User: A histidine sits among the largely hydrophobic strand residues of this site on a Hypocreales thioesterase. How does a 65-residue minibinder fit around it?

Target sequence: MYNRKEFTELMSPRGIGLILASIRTDYKFPMTFPDQVTVLHKLVTKPDSTSDKVLMEAVAYSHKHKRPAARFFEDIAVYDYRAAKKAPLKPFMVEEMQVMYELQDQRRHQTESKVQELLQSMEELEV

Starting binder: SIRVTIRQLEDGEIEARIELDDVTIIFRFPPDLDLHSVIASVLPFVFFLRKKFGKLVLNVHIDLE

In silico complex, binder last:
Amino acid sequence: MYNRKEFTELMSPRGIGLILASIRTDYKFPMTFPDQVTVLHKLVTKPDSTSDKVLMEAVAYSHKHKRPAARFFEDIAVYDYRAAKKAPLKPFMVEEMQVMYELQDQRRHQTESKVQELLQSMEELEV
Amino acid sequence: SIRVTIRQLEDGEIEARIELDDVTIIFRFPPDLDLHSVIASVLPFVFFLRKKFGKLVLNVHIDLE
């Protein structure tokens, strides 16, 4: 693949990077130009000191069609390019991602509450 | 914050451009690759840029131009 993520500017001279180990995509409908797309990410699991990968779920929302166009499930590995092998998450990465996980949990609850309020309002209009 | 744009170039290839402060990353993809696959390929690097610059990125806005 011509675009296999040859990003020397992304890679620290110290050699730690992220590699997409696997991906699953649930297609809802094809996206086309032009559009504006919002991608909402979440960590699937809270990592710990033994984690050597990050599991992510993402939803791509199409503003032109006003609905989700795709969901992605990504297995992202941490790779040590100097050692040429997978590496565990560094301690500061674990700490940051644990904070991110807690923040996304708070945002998810807030969003779910807003969606429930909207759905209830729509039911009242239909009755 | 991060700016992501995806556009089709004159030669038909798809360009994805990720801009964060003083860093710009450019991906090129075959012209027949679906946009779902393009987006999926660039998303992991949003996390790498976030880590390097210390910014939390839960929502990514992408302009399909």
């Amino acid at each position: 693949m011509y675009n296999r993520k040859e990003f020397t500017e992304l890679m620290s001279p110290r050699g730690i990077g992220l590699i997409l180990a696997s991906i699953r995509t649930d297609y809802k409908f094809p996206m086309t130009f032009p559009d504006q797309v919002t991608v909402l990410h979440k960590l699937v699991t809270k990592p710990d000191s033994t984690s050597d990968k990050v599991l992510m779920e993402a939803v791509a929302y199409s503003h032109k069609h006003k609905r989700p166009a795709a969901r992605f499930f990504e297995d992202i590995a941490v790779y040590d390019y100097r050692a040429a092998k997978k590496a565990p998450l560094k301690p500061f990465m674990v700490e940051e991602m644990q904070v991110m996980y807690e923040l996304q949990d708070q945002r998810r609850h807030q969003t779910e509450s807003k969606v429930q309020e909207l759905l209830q309002s729509m039911e009242e209009l239909e009755v | 914050s991060i700016r992501v744009t995806i556009r089709q170039l004159e030669d038909g290839e798809i360009e994805a451009r990720i801009e964060l402060d003083d860093v710009t990353i450019i991906f090129r993809f075959p012209p027949d690759l679906d946009l779902h696959s393009v987006i999926a390929s660039v998303l992991p690097f949003v996390f790498f840029l976030r880590k390097k610059f210390g910014k939390l990125v839960l929502n990514v806005h992408i302009d399909l131009e």

Model: That histidine is the target's H41. The binder's strand 4 pairs with the target strand leading to it, while its helix 1 lies across a nonpolar surface that includes target M31, V39, F72 and I76. All structures and binding effects here, however plausible, are predictions rather than measurements.

User: What does F27Y do in the binder's strand 3?

Model: The variant ranks about level with the starting design, which remains the parent, meaning the best so far. F27 rests against target F7, whereas tyrosine finds no lasting partner. Binder L49 reaches F7 instead, perhaps compensating.

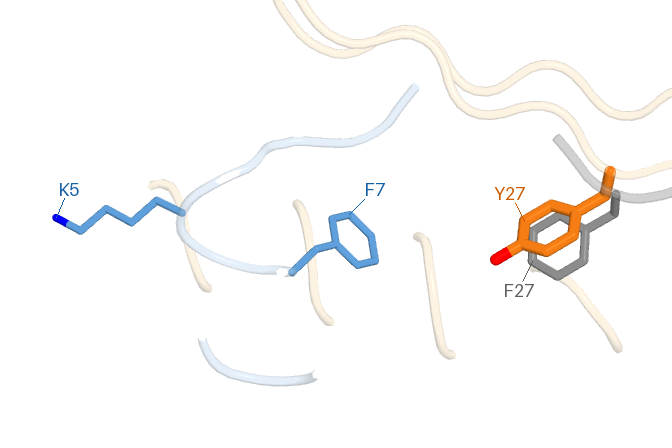
F27Y near target K5 and F7, with the old side chain gray, the new one orange and target residues blue. These views use one predicted model apiece and draw its polar contacts as dashes; the text goes by what most predictions agree on, which may be fewer bonds.

User: And L56F/V57P, in the loop after helix 1?

Model: This pair is predicted to bind better and becomes the parent. L56 touches target M100 and L103, while F56 keeps only M100. Position 57 grazes target H41 either way. Elsewhere, binder D22 forms a salt bridge with target R4, and binder I25 and F48 meet target M11 and F7. Proline may stiffen the loop, but neither substitution can be credited alone.

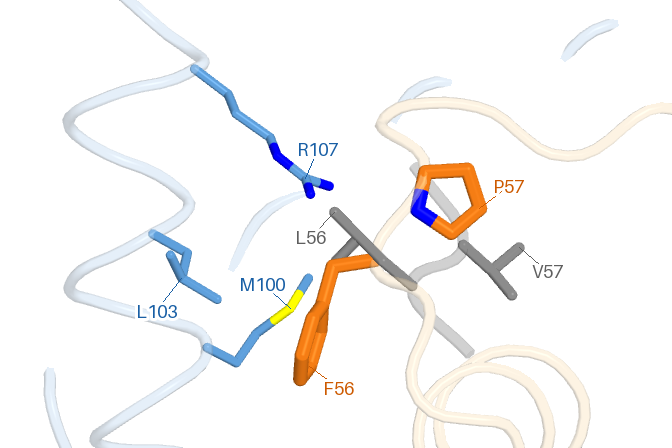
L56F/V57P near target M100, L103 and R107, with the old binder overlaid on the new pose.

User: How does A40E/L58F fare?

Model: It ranks lower than the parent. In helix 1, E40 keeps alanine's contact with target F72, adds I23 and hydrogen-bonds to T25. In the loop, F58 retains the backbone bond to target H41 and trades T111 for M100. Binder D22 loses its salt bridge, and F47 and K52 lose contacts too. Burying a carboxylate may cost more than its hydrogen bond returns, though either substitution could be responsible.

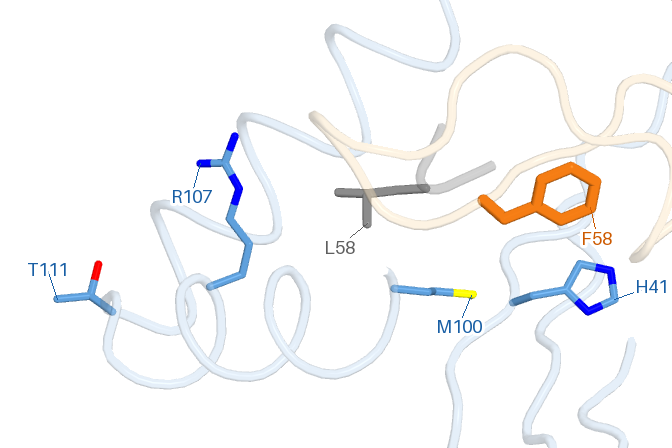
L58F with target H41, M100, R107 and T111.

User: What about H36V/V60L?

Model: Predicted binding is essentially unchanged, so the parent stays. On helix 1, valine keeps histidine's contacts with target Y27, A70 and F72 but gives up P30, M31 and a hydrogen bond to the F29 backbone. Binder L64 picks up M31. In strand 4, L60 pairs with target V39 just as V60 does, through backbone atoms that both residues share.

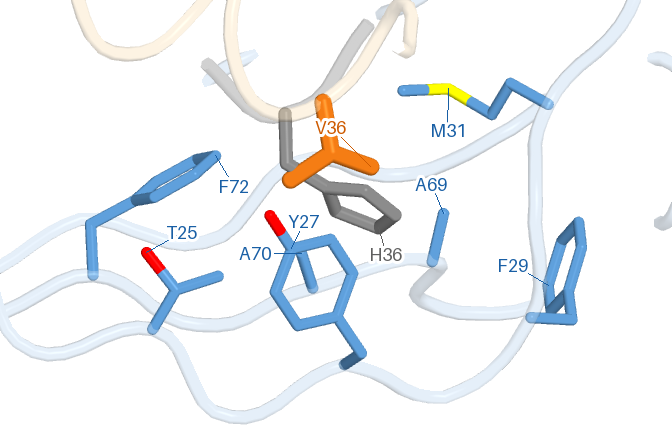
H36V with target residues including Y27, F29, M31, A70 and F72.

User: Does K52R, just past helix 1, change anything?

Model: It ranks about the same and is not kept. Lysine lies against target M1, while arginine sits near the like charge of target R4. That possible repulsion carries no evident cost, perhaps because both side chains are flexible.

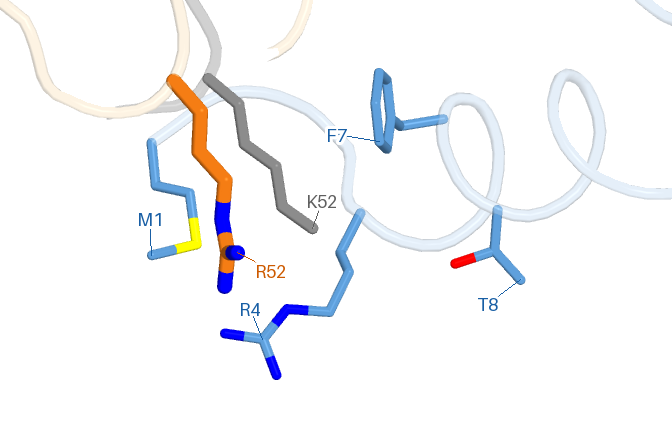
K52R with target M1, R4, F7 and T8.

User: What happens with F47Y in helix 1?

Model: The variant ranks higher and takes over as parent. Phenylalanine contacts target H41, L43, M56 and M100; tyrosine keeps H41 and M56 and exchanges the others for I76. Binder F56 gains target M97, although the D22 salt bridge and some packing by binder F48 and K52 disappear. A ring with a polar tip may suit this partly polar spot, but no hydrogen bond appears to confirm that.

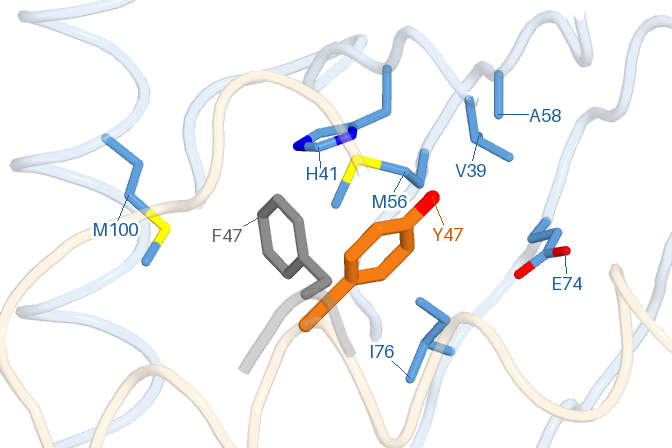
F47Y with target residues including H41, M56, E74, I76 and M100.

User: How about Y47R/K51F?

Model: Predicted binding is far worse. R47 hydrogen-bonds to target H41 and forms a salt bridge with E74, but abandons tyrosine's packing on M56 and I76. In the loop, F51 touches target M93 in place of lysine's F92 and E96. Binder P44 and F48 also lose nonpolar contacts. The new polar bonds apparently cannot make up for the pair's losses.

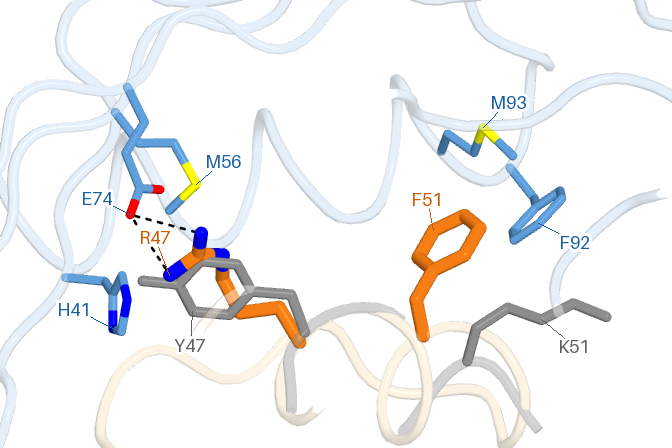
Y47R/K51F near target H41, M56, E74, F92 and M93, with the old binder overlaid on the new pose.

User: And F48K/F53H?

Model: This variant ranks far below the parent. F48, on helix 1, nestles among target L18, M93 and M97, whereas lysine reaches only M11, and the binder shifts position. Neither residue at loop position 53 holds a steady contact. Putting a charge where a ring fills a hydrophobic patch is the likelier cause, though the substitutions are not separated.

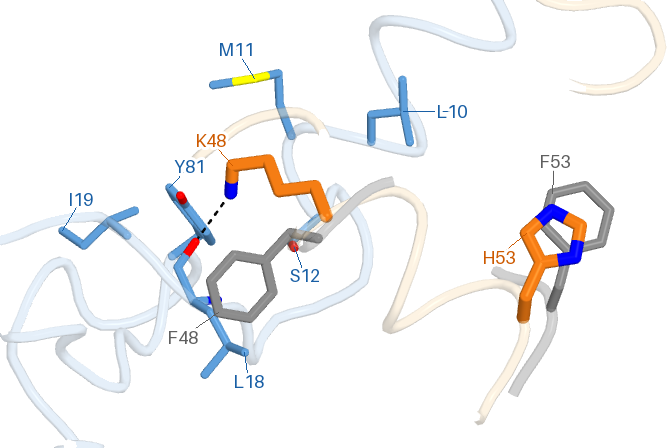
F48K/F53H near target L10, M11 and L18, with the old binder overlaid on the new pose.

User: What does K51F do by itself?

Model: It is predicted to bind worse. The ring keeps lysine's contact with target E96, drops F92 and adds L18, M93 and M97. Meanwhile binder F48 loses M97, P44 loses target I76, and P57 loses its backbone hydrogen bond to target H41. F51 may be competing with F48 for the same patch. The steeper fall with Y47R/K51F suggests that R47 adds a penalty of its own.

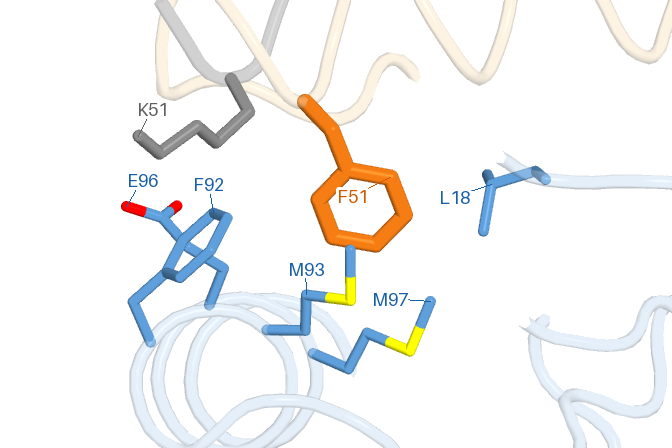
K51F with target L18, F92, M93, E96 and M97.

User: Where does P44D/L58F land?

Model: It ranks much lower. In helix 1, P44 sits on target I76, while aspartate lies against L20, and the binder moves. Position 58 leaves target R107 for H41. Binder Y47 gains hydrogen bonds to target H41 and E74 but loses M56, and binder F48 loses target L18 and M97. A carboxylate on this greasy surface plausibly disrupts the fit, but L58F, present in another lower-ranked pair, may share the blame.

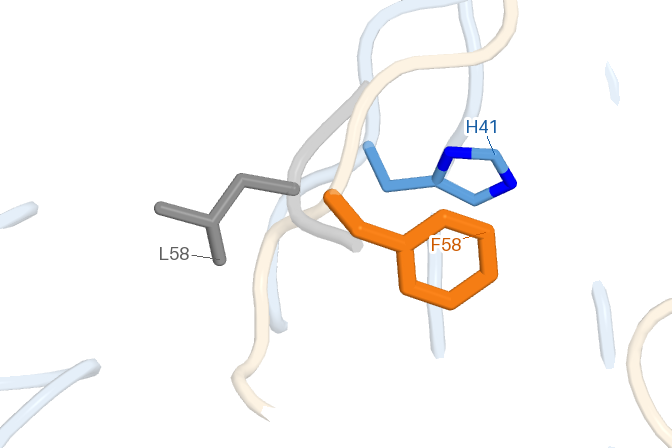
L58F beside target H41, with the old binder overlaid on the new pose.

User: What is the result of L33K/Y47L?

Model: Binding is predicted to be worse. Loop position 33 has no stable target contact before or after. L47 keeps target M56 and reaches M100, but lacks tyrosine's contacts with H41 and I76; binder F56 and P57 also lose contacts. As with arginine, this suggests that position 47 prefers a ring, although an effect of L33K cannot be excluded.

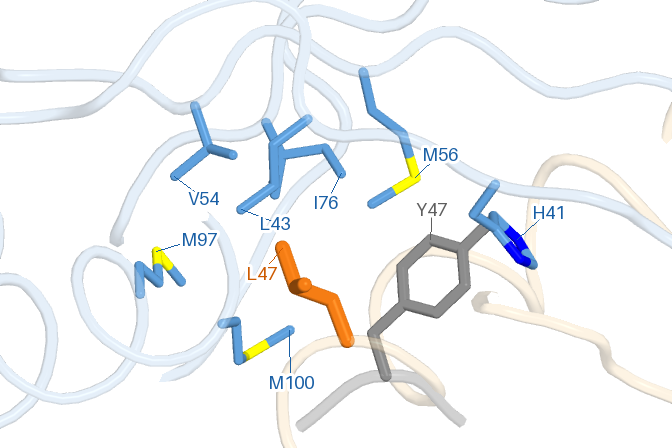
Y47L with target residues including H41, M56, I76 and M100.

User: And K52G?

Model: It is predicted to bind better, making it the new parent. By now K52 has no steady partner, whereas the glycine backbone hydrogen-bonds to target E96. Binder F48 gains target F92, L49 gains target F7, and the D22 salt bridge returns, while binder F56 and L58 give up contacts. Glycine allows backbone angles that lysine and arginine disfavor, which probably lets the loop settle differently.

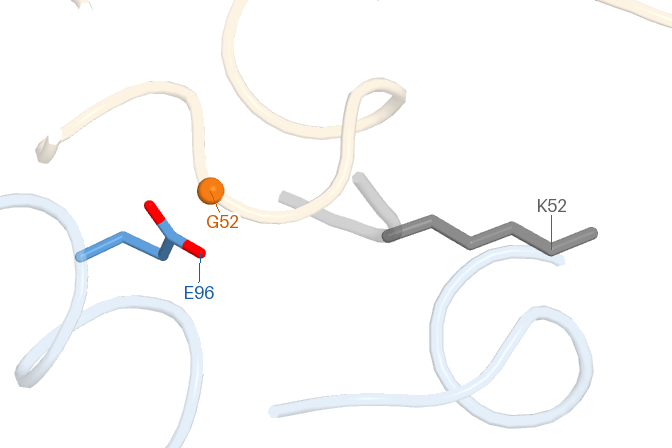
K52G beside target E96, with the old binder overlaid on the new pose.

User: How does K51F behave in this parent?

Model: Here it ranks far lower. K51 now lies along target M1 and Y2, while phenylalanine turns to M93 and M97. Binder F45 loses target M11 and L18, and binder H36 loses target F72. Again the ring seems to intrude on F48's patch and unsettle helix 1.

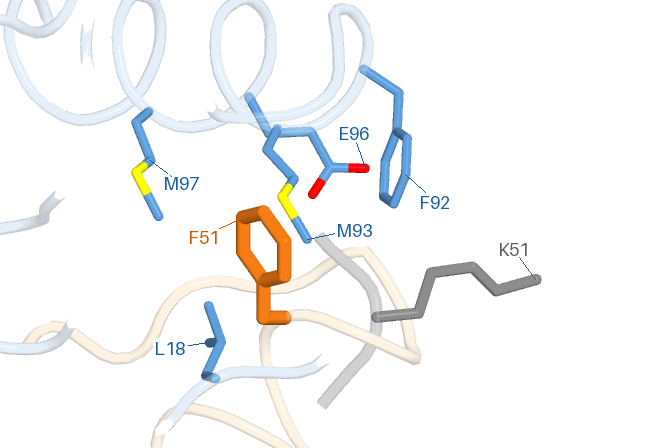
K51F near target L18, F92, M93, E96 and M97, with the old binder overlaid on the new pose.

User: What about F45V in helix 1?

Model: The variant is predicted to bind worse. Phenylalanine spans target F7, M11 and L18, but valine reaches only F7, and binder F48 loses target F92. The smaller side chain probably leaves this hydrophobic surface underfilled.

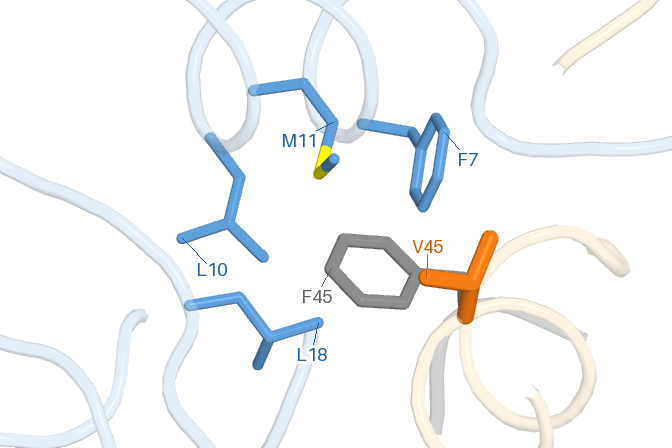
F45V with target F7, L10, M11 and L18.

User: How does F53Y compare?

Model: It ranks below the parent. In the loop containing G52, F53 lies against target H41 and M100, and its backbone hydrogen-bonds to E96. Tyrosine holds none of these, although binder F56 regains M100. The spot may be too snug or too dry for an added hydroxyl.

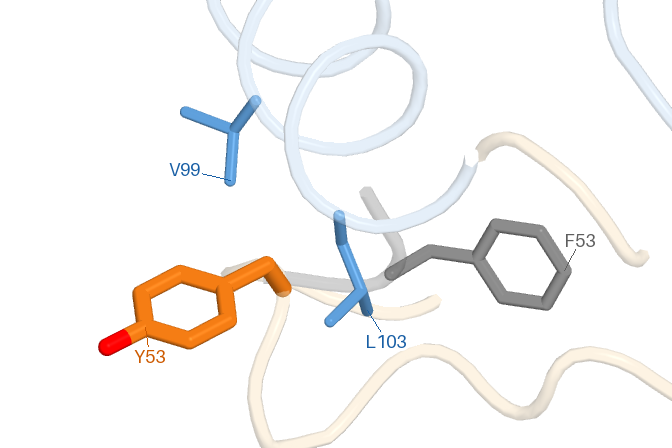
F53Y near target V99 and L103, with the old binder overlaid on the new pose.

User: And S37D/F53H?

Model: Predicted binding is worse. On helix 1, aspartate hydrogen-bonds to target Y27, where serine has no regular partner. H53, however, loses all of F53's contacts, binder G52 loses its bond to target E96, and K51 leaves target M1. The resemblance to F53Y points toward the more polar ring, without isolating it.

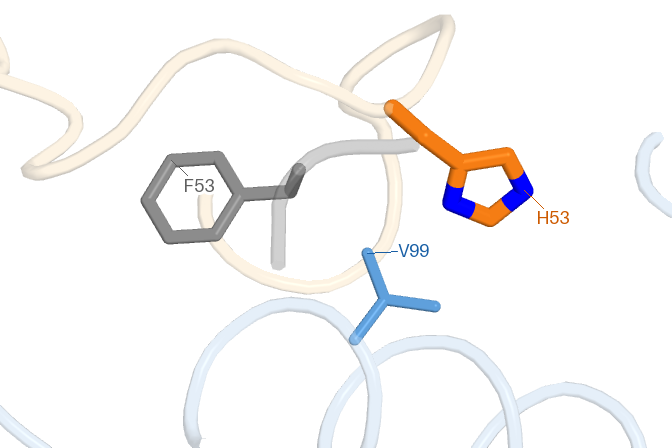
F53H near target V99, with the old binder overlaid on the new pose.

User: Which design comes out best, and what does this target want?

Model: The best carries F47Y/K52G/L56F/V57P and is predicted to bind far better than the start, with a confidently modelled interface.

Final binder: SIRVTIRQLEDGEIEARIELDDVTIIFRFPPDLDLHSVIASVLPFVYFLRKGFGKFPLNVHIDLE

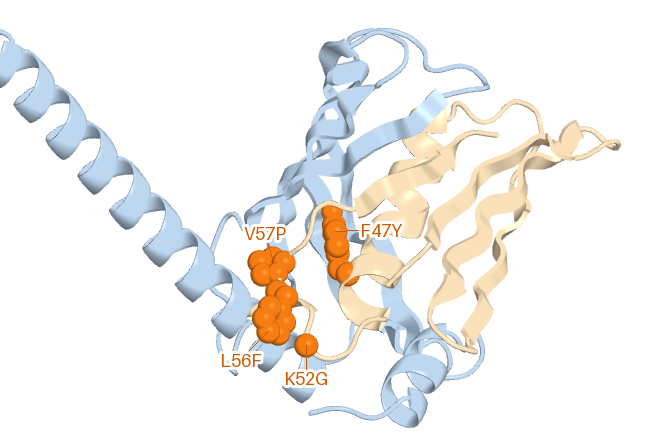
The final complex, with the target pale blue, the binder pale orange and side chains that differ from the start as orange spheres.

The predictions favor a nonpolar helix face beside a paired strand. Binder V60, I62 and L64 bond through their backbones to target V39, V37 and D35, while binder L35, I39 and L43 cover target M31, F33 and F72. Phenylalanines at binder positions 45 and 48 suit the patch around target F7 and L18, and tyrosine at 47 suits target H41, M56 and I76.

In the following loop, they favor lysine over phenylalanine at 51, glycine at 52 for a backbone bond to target E96, and then phenylalanine at 53 against target H41 and M100. F56 and P57 are supported only as a pair, and positions 27, 36 and 60 appear to tolerate some change.

They disfavor a smaller residue at 45, a competing ring at 51 and a more polar ring at 53. Charges at 40, 44, 47 or 48 also look best avoided, even when they add polar bonds, though each appears only alongside another substitution.